Side-chain swaps in a minibinder against a Mycobacterium aminotransferase

Target, a class-III aminotransferase family protein, possibly a single domain of it: MIEADGLIARAAEYGRYLRARLDELAAEFPGLVLDVRGRGLMCAFSLPTTTDRDELIRRLWQRRVIVLPSGSDSVRFRPALTVSRAEIDEAAEAVRHAVEDLA

Starting binder, 84 residues: MNEDKLPVSDKEKKEFLQEILEFVKELKEKKGYSAKLKVKPNYIELVVYDKKGNELIGDLFELPNQKDFKEQKKEFEEFKKLFQ

Structure prediction before any mutation:
């Protein structure tokens, strides 16, 4: 569908933007934001412990940022195809705040 | 369940990778698209490019255990539908 093609291109752009924001966080918190991976529809990263991962998810949920667990120590981000740049910025800042509290 | 937490076997990972490679082959034959894969023990990253080499879209398949693997196989089926 023509609508799907436009949404795909938009999702690719926002996936690259999300990845770049997570890479910045990994550079800022290299002991906590580990192994940033993915491009496009889904990105993920790991934390040092399951406890840290669960606490991150809890704090992000409190800020209305929904992420999913992956394995024992990772989270994954799969934004809706309609996500905005502002929503990605909000999610990245929520991650920053949550990670600062873990540090 | 305990089965959900079991690791994905090397055989299962290899079979899934083959499914992805067959899809990439079909994309090349039918649309002229290419792809790059980054294969790691617990994940596969896939990026598809158009005929001119421009990035179209990518995805990530997390494979740390059987539960995630089941979800990621579904994710791959959805990803394939984007190109129909």
């Amino acid at each position: 569908m023509i609508e799907a093609d436009g949404l795909i291109a938009r999702a690719a752009e926002y996936g690259r933007y999300l990845r770049a924001r997570l890479d910045e966080l990994a550079a800022e918190f290299p002991g906590l934001v580990l192994d940033v991976r993915g491009r496009g529809l889904m990105c993920a990263f790991s934390l040092p412990t399951t406890t840290d991962r669960d606490e991150l998810i809890r704090r992000l949920w409190q800020r209305r940022v929904i992420v999913l667990p992956s394995g024992s120590d990772s989270v994954r981000f799969r934004p809706a195809l309609t996500v905005s740049r502002a929503e990605i910025d909000e999610a990245a800042e929520a991650v920053r705040h949550a990670v600062e509290d873990l540090a | 369940m305990n089965e959900d937490k079991l690791p994905v076997s090397d055989k299962e990972k290899k079979e899934f990778l083959q499914e992805i490679l067959e899809f990439v082959k079909e994309l090349k034959e039918k649309k002229g698209y290419s792809a790059k894969l980054k294969v790691k023990p617990n994940y596969i990253e896939l990026v598809v490019y158009d005929k001119k080499g421009n990035e179209l879209i990518g995805d990530l398949f997390e494979l740390p255990n059987q539960k995630d693997f089941k979800e990621q196989k579904k994710e791959f089926e959805e990803f394939k539908k984007l190109f129909q």

The target site combined hydrophobic residues (Ile8, Ala12, Leu41, Met42) with a spread of arginines (Arg16, Arg19, Arg37, Arg39, Arg76, Arg78). The binder's third strand paired its backbone with the target loop at Arg39 and Leu41, flanked by contacts from its second strand and second helix. Every structure and outcome here came from a prediction model, and none was measured in a lab.

Each step swapped binder residues in the parent sequence, meaning the best design up to that point.

Step 1. Here Ile57 to Leu, Glu75 to Tyr and Phe83 to Leu were examined, and predicted binding was enhanced. On the third strand, Leu57 kept the contacts with target Ile8, Ala12 and Leu41 and also reached Ala11. On the second helix, Tyr75 traded a salt bridge to target Arg78 for packing against it, stayed on Met42 and hydrogen-bonded to Arg76. Binder Asp59 took up a bridge to that same Arg78. Position 83 had no steady contact either way. Fuller packing may explain the gain, though no swap was isolated. All three entered the parent sequence.

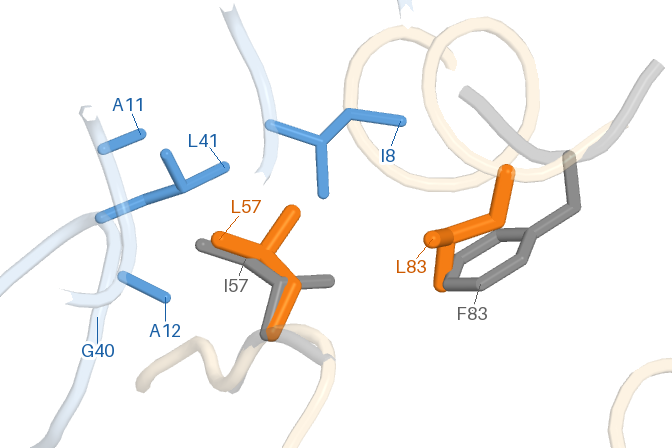
Ile57 to Leu and Phe83 to Leu with target Ile8, Ala11, Ala12 and Leu41, old side chains in gray, new ones in orange and target residues in blue. Each close-up shows one of several predicted models, with close polar atoms joined by dashes; the description keeps to bonds found in a majority of the models.

Step 2. Tyr43 to Gln, Asp59 to Asn and Leu82 to Gln gave a large predicted regression from the parent sequence. The model could not place the binder with confidence. Tyr43, on the second strand, had lain against target Arg37, Asp59 had bridged to Arg78, and Leu82, late in the second helix, had touched Ile8, Leu41 and Leu81. Replacing a ring, a charge and a hydrocarbon with amides plausibly weakened several regions at once. The swaps were dropped.

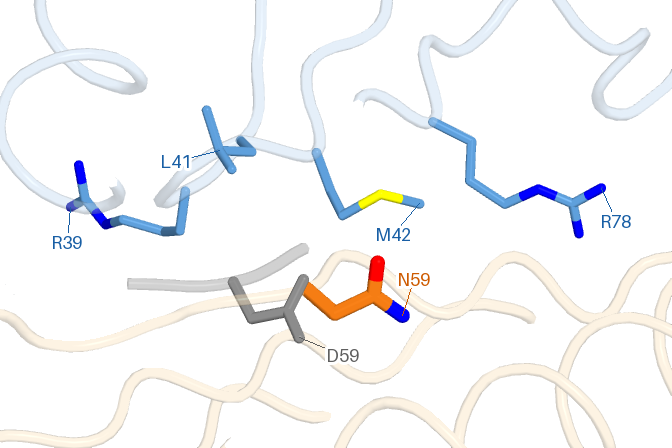
Asp59 to Asn with target Arg39, Leu41, Met42 and Arg78.

Step 3. Following Asp59 to Arg and Glu71 to Leu, modelled binding was greatly reduced. No reliable bound arrangement emerged. Both acids had formed salt bridges, Asp59 to target Arg78 and the helical Glu71 to target Arg76. Leucine could not supply that charge, and arginine would probably be repelled. The parent sequence stood.

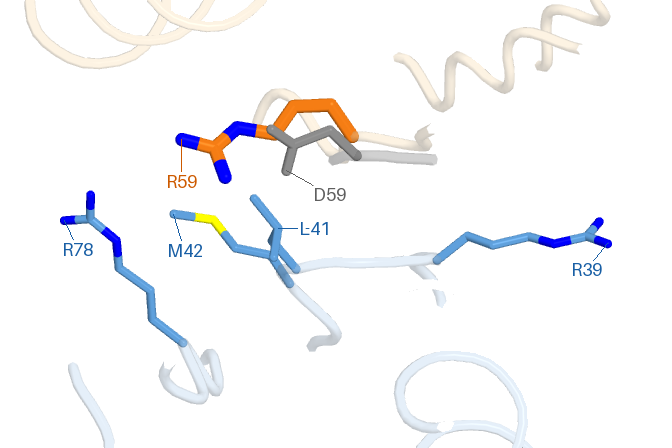
Asp59 to Arg with target Arg39, Leu41, Met42 and Arg78.

Step 4. With Tyr43 to Phe, Gly58 to Ala and Asp68 to Tyr, the binder was predicted to hold the target far more loosely. Phe43 still lay on target Arg37, and Ala58 kept the backbone hydrogen bond to Leu41 while touching Arg39. Tyr68, on the second helix, gained contacts around target Pro69 and Ser70 but gave up the salt bridge to Arg76. Binder Glu45 lost target Arg19 and Gly38, and binder Val47 lost Arg39. The added bulk may have shifted the sheet. Nothing was kept.

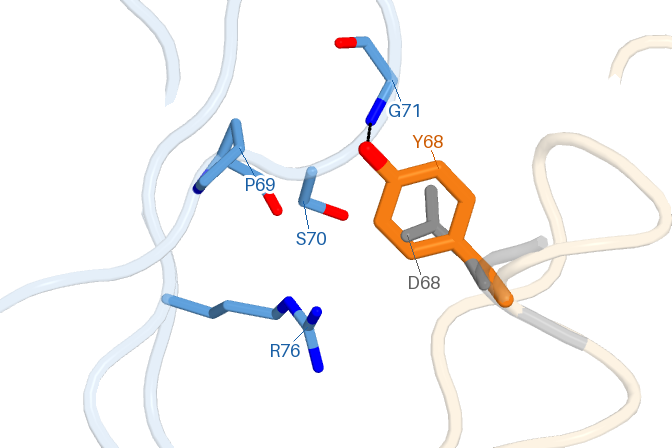
Asp68 to Tyr with target Pro69, Ser70, Gly71 and Arg76.

Step 5. Per the model, binding moved downward after Leu56 to Tyr and Leu57 to Ile. Leu56 had only grazed the target helix, whereas Tyr56 packed on its Ile8 and hydrogen-bonded to Asp5. Ile57 no longer reached target Ala11, and binder Tyr75 lost its hydrogen bond to target Arg76. Isoleucine branches closer to the backbone than leucine and perhaps fitted this patch less well. Both swaps were set aside.

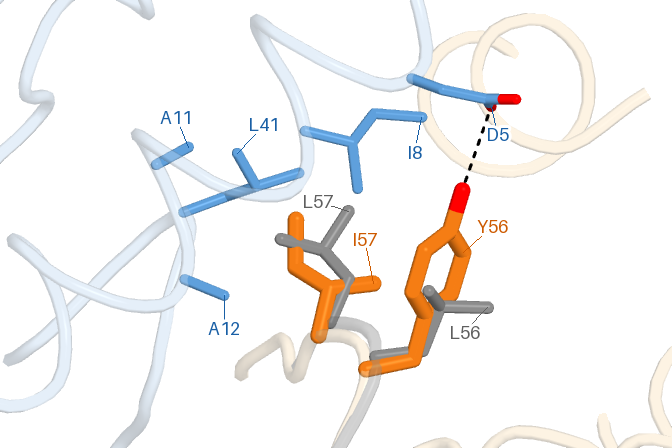
Leu57 to Ile and Leu56 to Tyr with target Asp5, Ile8, Ala11, Ala12 and Leu41.

Step 6. Gly58 to Phe, Asp68 to Glu and Leu83 to Ile were examined next, and predicted binding was greatly diminished. The docking became uncertain. Gly58 had been hydrogen-bonded to the backbone of target Leu41, where a ring would probably crowd the pairing. Asp68 had engaged target Gly71 and Arg76, while Leu83 had no steady partner. Crowding at 58 was a likely but unisolated cause, and the parent sequence was retained.

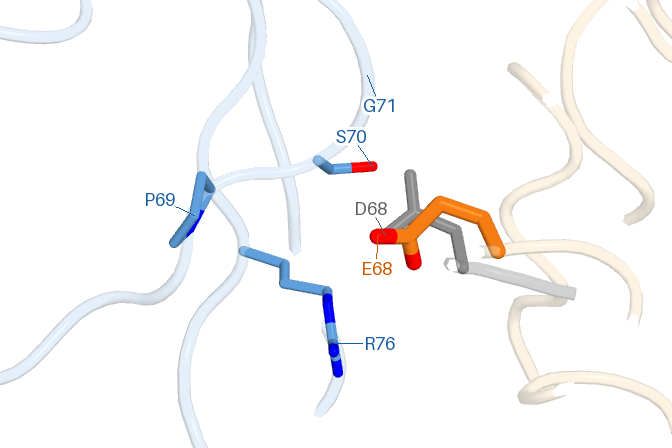
Asp68 to Glu with target Pro69, Ser70, Gly71 and Arg76.

Step 7. Pro64 to Ala and Asn65 to Thr gave a predicted improvement on the parent sequence. Both sat in the loop after the third strand. Pro64 had packed on target Gly71, which Ala64 only brushed, as did either residue at 65. Binder Asp68 lost its salt bridge to target Arg76, and binder Leu82 lost target Leu81. The contacts did not explain the gain, although removing proline may have relaxed the loop. Both swaps were carried forward.

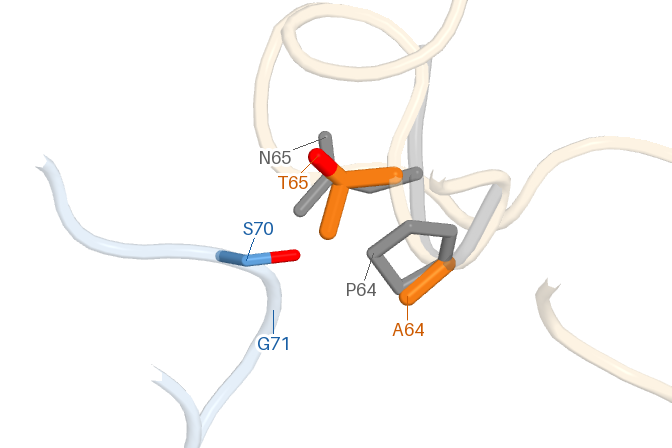
Pro64 to Ala and Asn65 to Thr with target Ser70 and Gly71.

Step 8. Following Gln18 to Asn, Val39 to Ile and Gln72 to Ser, modelled binding was enhanced. Positions 18, in the first helix, and 39, in the first strand, had no steady target contact before or after. On the second helix, Ser72 gave up glutamine's faint touch on target Met42 and Arg76. No new contact accounted for the result, which might reflect the binder's own fold. All three joined the parent sequence.

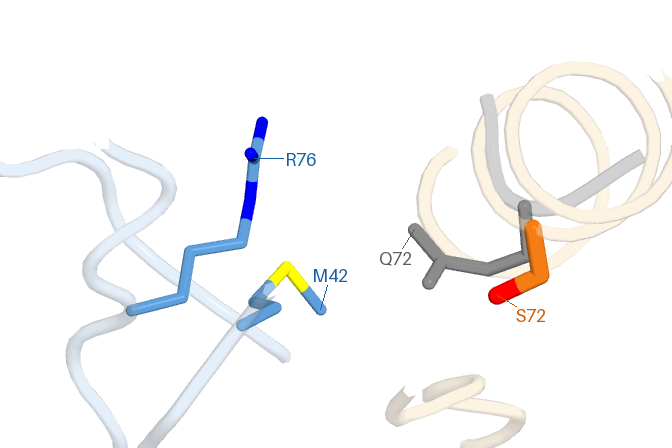
Gln72 to Ser with target Met42 and Arg76.

Step 9. With Tyr43 to Thr and Leu82 to Asn, the expected grip on the target was much looser. The model settled on no trustworthy complex. Threonine lacked the broad ring that had rested on target Arg37, and asparagine put a polar group where leucine had met target Ile8. Either loss could have mattered, and neither swap was adopted.

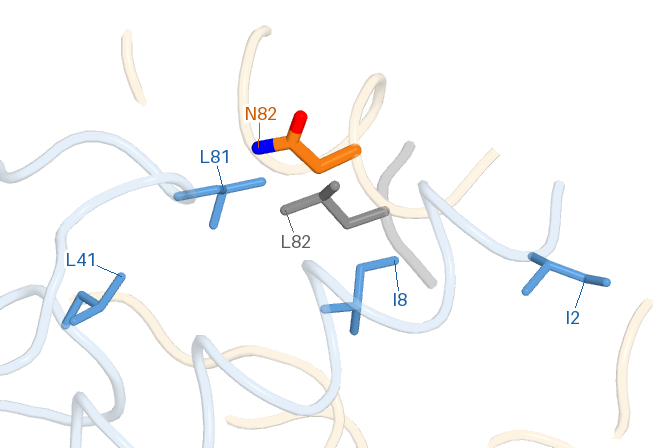
Leu82 to Asn with target Ile2, Ile8, Leu41 and Leu81.

Step 10. Per the model, binding fell steeply after Glu45 to Phe, Tyr49 to Phe and Leu82 to Ala. The binder's position was left unresolved. Glu45, on the second strand, had bridged to target Arg19 and hydrogen-bonded to the Gly38 backbone, and a phenyl ring could do neither. Alanine offered less reach toward target Ile8, while Tyr49 had made no steady contact. The parent sequence was unchanged.

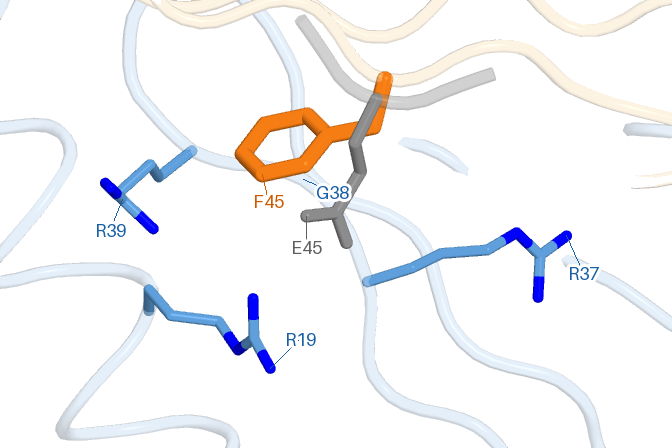
Glu45 to Phe with target Arg19, Arg37, Gly38 and Arg39.

Step 11. Here Tyr43 to Arg, Leu60 to Val and Tyr75 to Arg were examined, and computed binding was sharply diminished. No dependable placement was found. Leu60, on the third strand, had nestled among target Arg37, Gly38, Met42, Cys43 and Ala44, a pocket that the shorter valine might underfill. Both tyrosines had lain against target arginines, so their replacements probably set like charges together. All three were discarded.

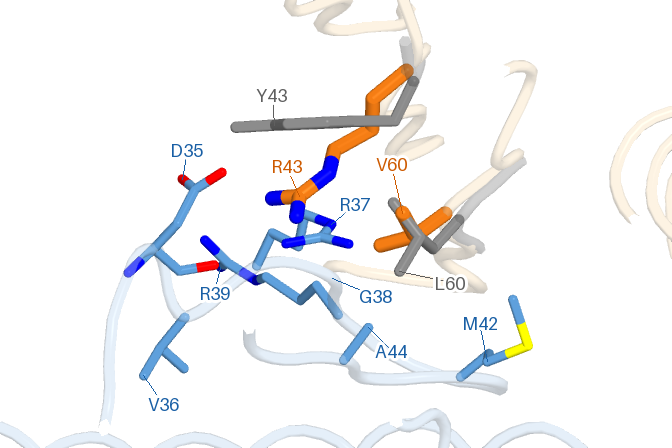
Leu60 to Val and Tyr43 to Arg, with the variant laid onto the earlier design's pose, beside target Asp35, Arg37, Gly38, Met42 and Ala44.

Step 12. Asp68 to Asn and Leu82 to Ile amounted to a large regression in predicted binding. Asn68 hydrogen-bonded to target Ser70 instead of the Gly71 backbone, and binder Glu62 stopped packing on Ser70. Ile82 still touched target Ile8. These modest shifts did not readily explain so large a drop, though the lost charge and isoleucine's weaker preference for helices may have contributed. The parent sequence stood.

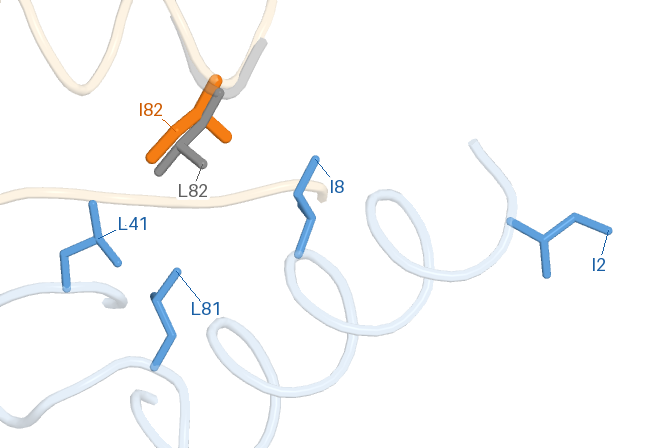
Leu82 to Ile with target Ile2, Ile8, Leu41 and Leu81.

Step 13. Following Asp68 to Glu and Tyr75 to Glu, predicted binding was reduced. Glu68 kept the hydrogen bond to target Gly71 and added packing on Ser70. Glu75 bridged to target Arg78 but lost tyrosine's contacts with Met42 and Arg76. Binder Asp59 and binder Glu78 both lost their own bridges to target Arg78, suggesting that the new acid displaced existing partners. Neither swap was kept.

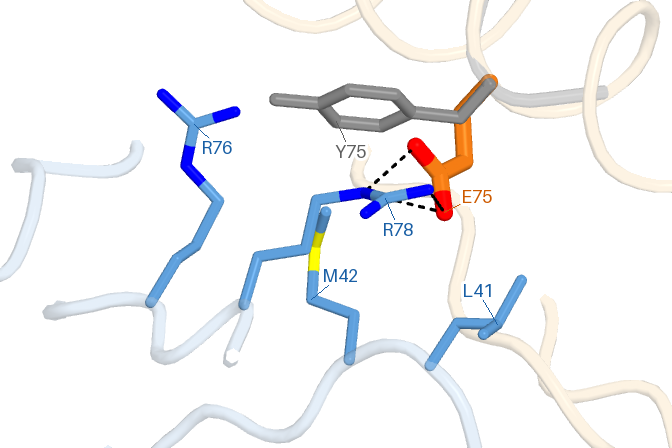
Tyr75 to Glu with target Leu41, Met42, Arg76 and Arg78.

Step 14. With Leu60 to Met, Glu71 to Asp and Leu82 to Tyr, the binder was modelled as binding more loosely. Met60 touched the same target residues as leucine, Asp71 still bridged to target Arg76, and Tyr82 extended beyond Ile8 to Leu41 and Leu81. Elsewhere, binder Glu45 lost its bridge to target Arg19, and binder Leu57 lost target Ala11. The new shapes may have nudged the binder out of its best seating. The swaps were dropped.

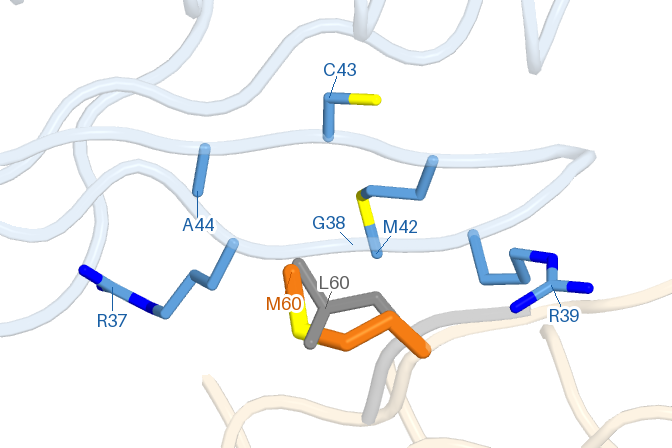
Leu60 to Met with target Arg37, Gly38, Met42, Cys43 and Ala44.

Step 15. Per the model, binding moved far downward after Tyr49 to Phe and Phe79 to Val. Position 49 had no steady target contact either way, and Phe79, on the second helix, had only skimmed target Leu41. Yet binder Leu57 lost its packing on target Ile8, Ala11 and Ala12. One or both of the original residues may have braced the third strand against the target helix. The parent sequence was retained.

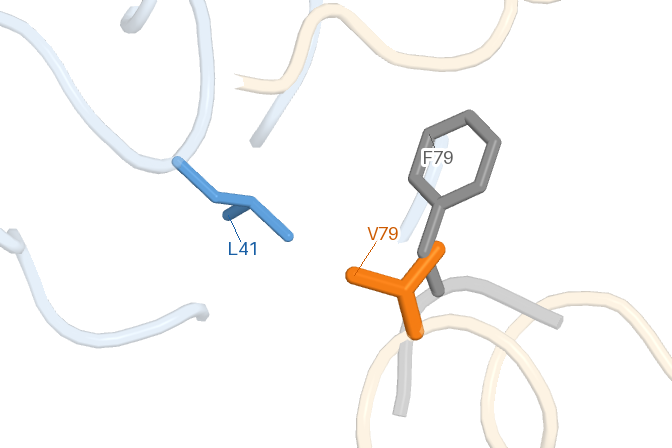
Phe79 to Val with target Leu41.

Step 16. Gly58 to Glu, Glu71 to Arg and Leu82 to Pro were examined, and predicted binding was heavily diminished. The model gave no credible docking. Glutamate added bulk at the backbone pairing with target Leu41, arginine reversed the charge facing target Arg76, and proline risked breaking the helix where it met target Ile8. Any of these could have sufficed, and none was adopted.

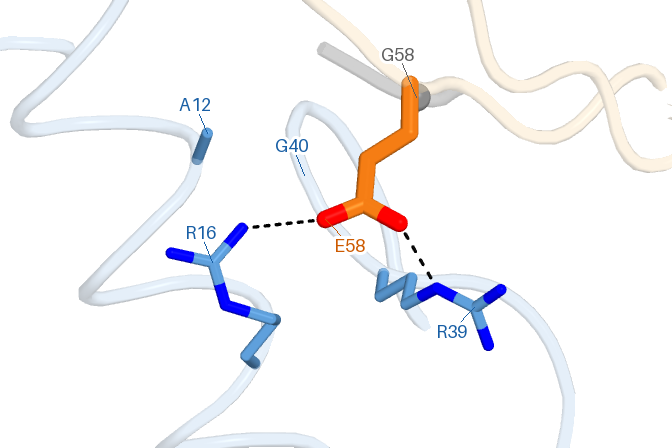
Gly58 to Glu with target Ala12, Arg16, Arg39 and Gly40.

Step 17. Tyr49 to Glu, Asp59 to Tyr and Leu60 to Arg gave a large predicted regression. The binder could not be positioned reliably. Tyr59 removed an acid that had paired with target Arg78, and Arg60 brought a positive charge to a largely nonpolar pocket bordered by target Arg37. Both seemed likelier causes than the swap at 49, which had lacked a steady target partner. The parent sequence stood.

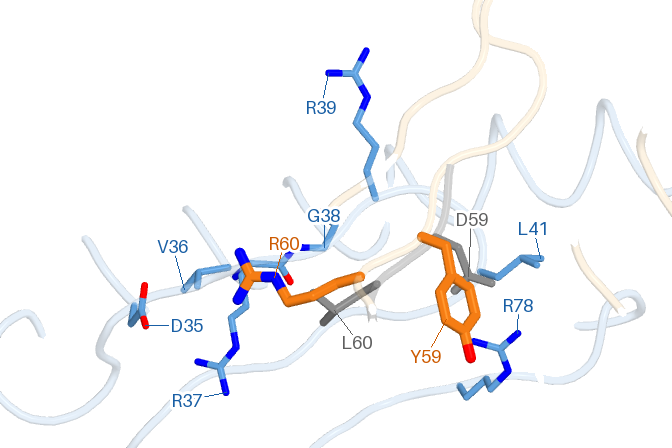
Leu60 to Arg and Asp59 to Tyr, with the variant laid onto the earlier design's pose, beside target Arg37, Gly38, Arg39, Leu41 and Arg78.

Step 18. Following Leu57 to Ile, Asp59 to Glu and Leu82 to Ala, modelled binding was greatly reduced. Glu59 preserved aspartate's contacts, including the bridge to target Arg78. Ile57, however, lost target Ala11 and Ala12, and Ala82 scarcely reached Ile8. Thinner packing on the target helix was the most visible difference and a plausible cause. Nothing was carried forward.

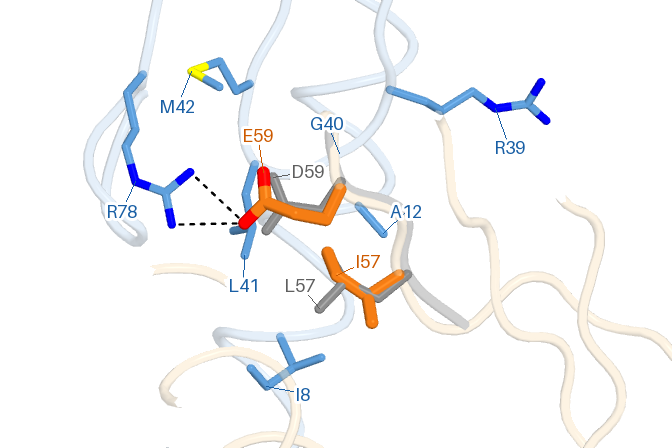
Asp59 to Glu and Leu57 to Ile with target Ile8, Ala12, Arg39, Leu41 and Arg78.

Step 19. With Lys36 to Glu, Asp68 to Glu and Tyr75 to Glu, the binder was expected to hold the target more loosely. Position 36, on the first strand, had no steady target contact in either form, and Glu68 behaved as in step 13. Glu75 kept target Met42 this time, but again lost the hydrogen bond to Arg76 and bridged to Arg78 while binder Asp59 and Glu78 lost their bridges there. Binder Tyr49 gained a hydrogen bond to target Arg39, evidently too little to compensate. The swaps were set aside.

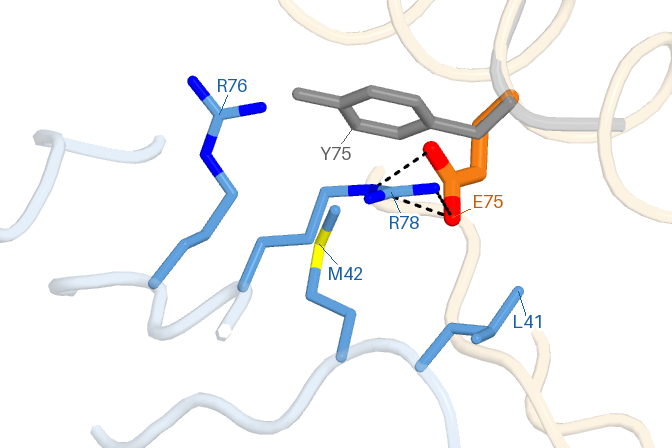
Tyr75 to Glu with target Leu41, Met42, Arg76 and Arg78.

The best design was the one from step 8, which also carried the swaps of steps 1 and 7. It was predicted to bind far better than the start, with a confidently modelled interface.

Final binder: MNEDKLPVSDKEKKEFLNEILEFVKELKEKKGYSAKLKIKPNYIELVVYDKKGNELLGDLFELATQKDFKESKKYFEEFKKLLQ

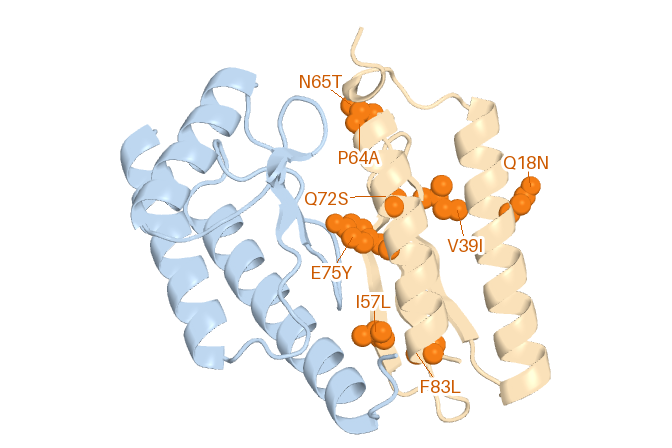
The whole final complex, with the target in pale blue, the binder in pale orange and side chains that differ from the start as orange spheres.

Because swaps always came in groups, preferences at single positions remained inferences. The predictions favored a third strand paired closely with the target loop, with glycine at binder 58 against target Leu41 and aspartate at 59 against the Arg39 backbone. Around it they favored leucines: binder 57 on target Ile8, Ala11, Ala12 and Leu41, binder 60 in the pocket by target Met42, Cys43 and Ala44, and binder 82 on target Ile8.

The target's arginines were met by acids and rings. Binder Glu45 paired with target Arg19, Glu55 with Arg16 and Arg39, Glu62 with Arg37, Glu71 with Arg76, and Asp59 and Glu78 with Arg78. Binder Tyr43 lay on target Arg37 and Tyr75 on target Met42 and Arg78, while binder Asp68 hydrogen-bonded to target Gly71.

The predictions argued against positive charges facing those arginines, any side chain at 58, and polar, small or helix-breaking residues at 82. They also disfavored an acid in place of Tyr75 and, less certainly, trimming possible supports such as binder Phe79. Even designs with near-equivalent swaps, such as leucine to isoleucine or aspartate to glutamate, fared worse, suggesting that this site favored an exact fit as well as complementary charge.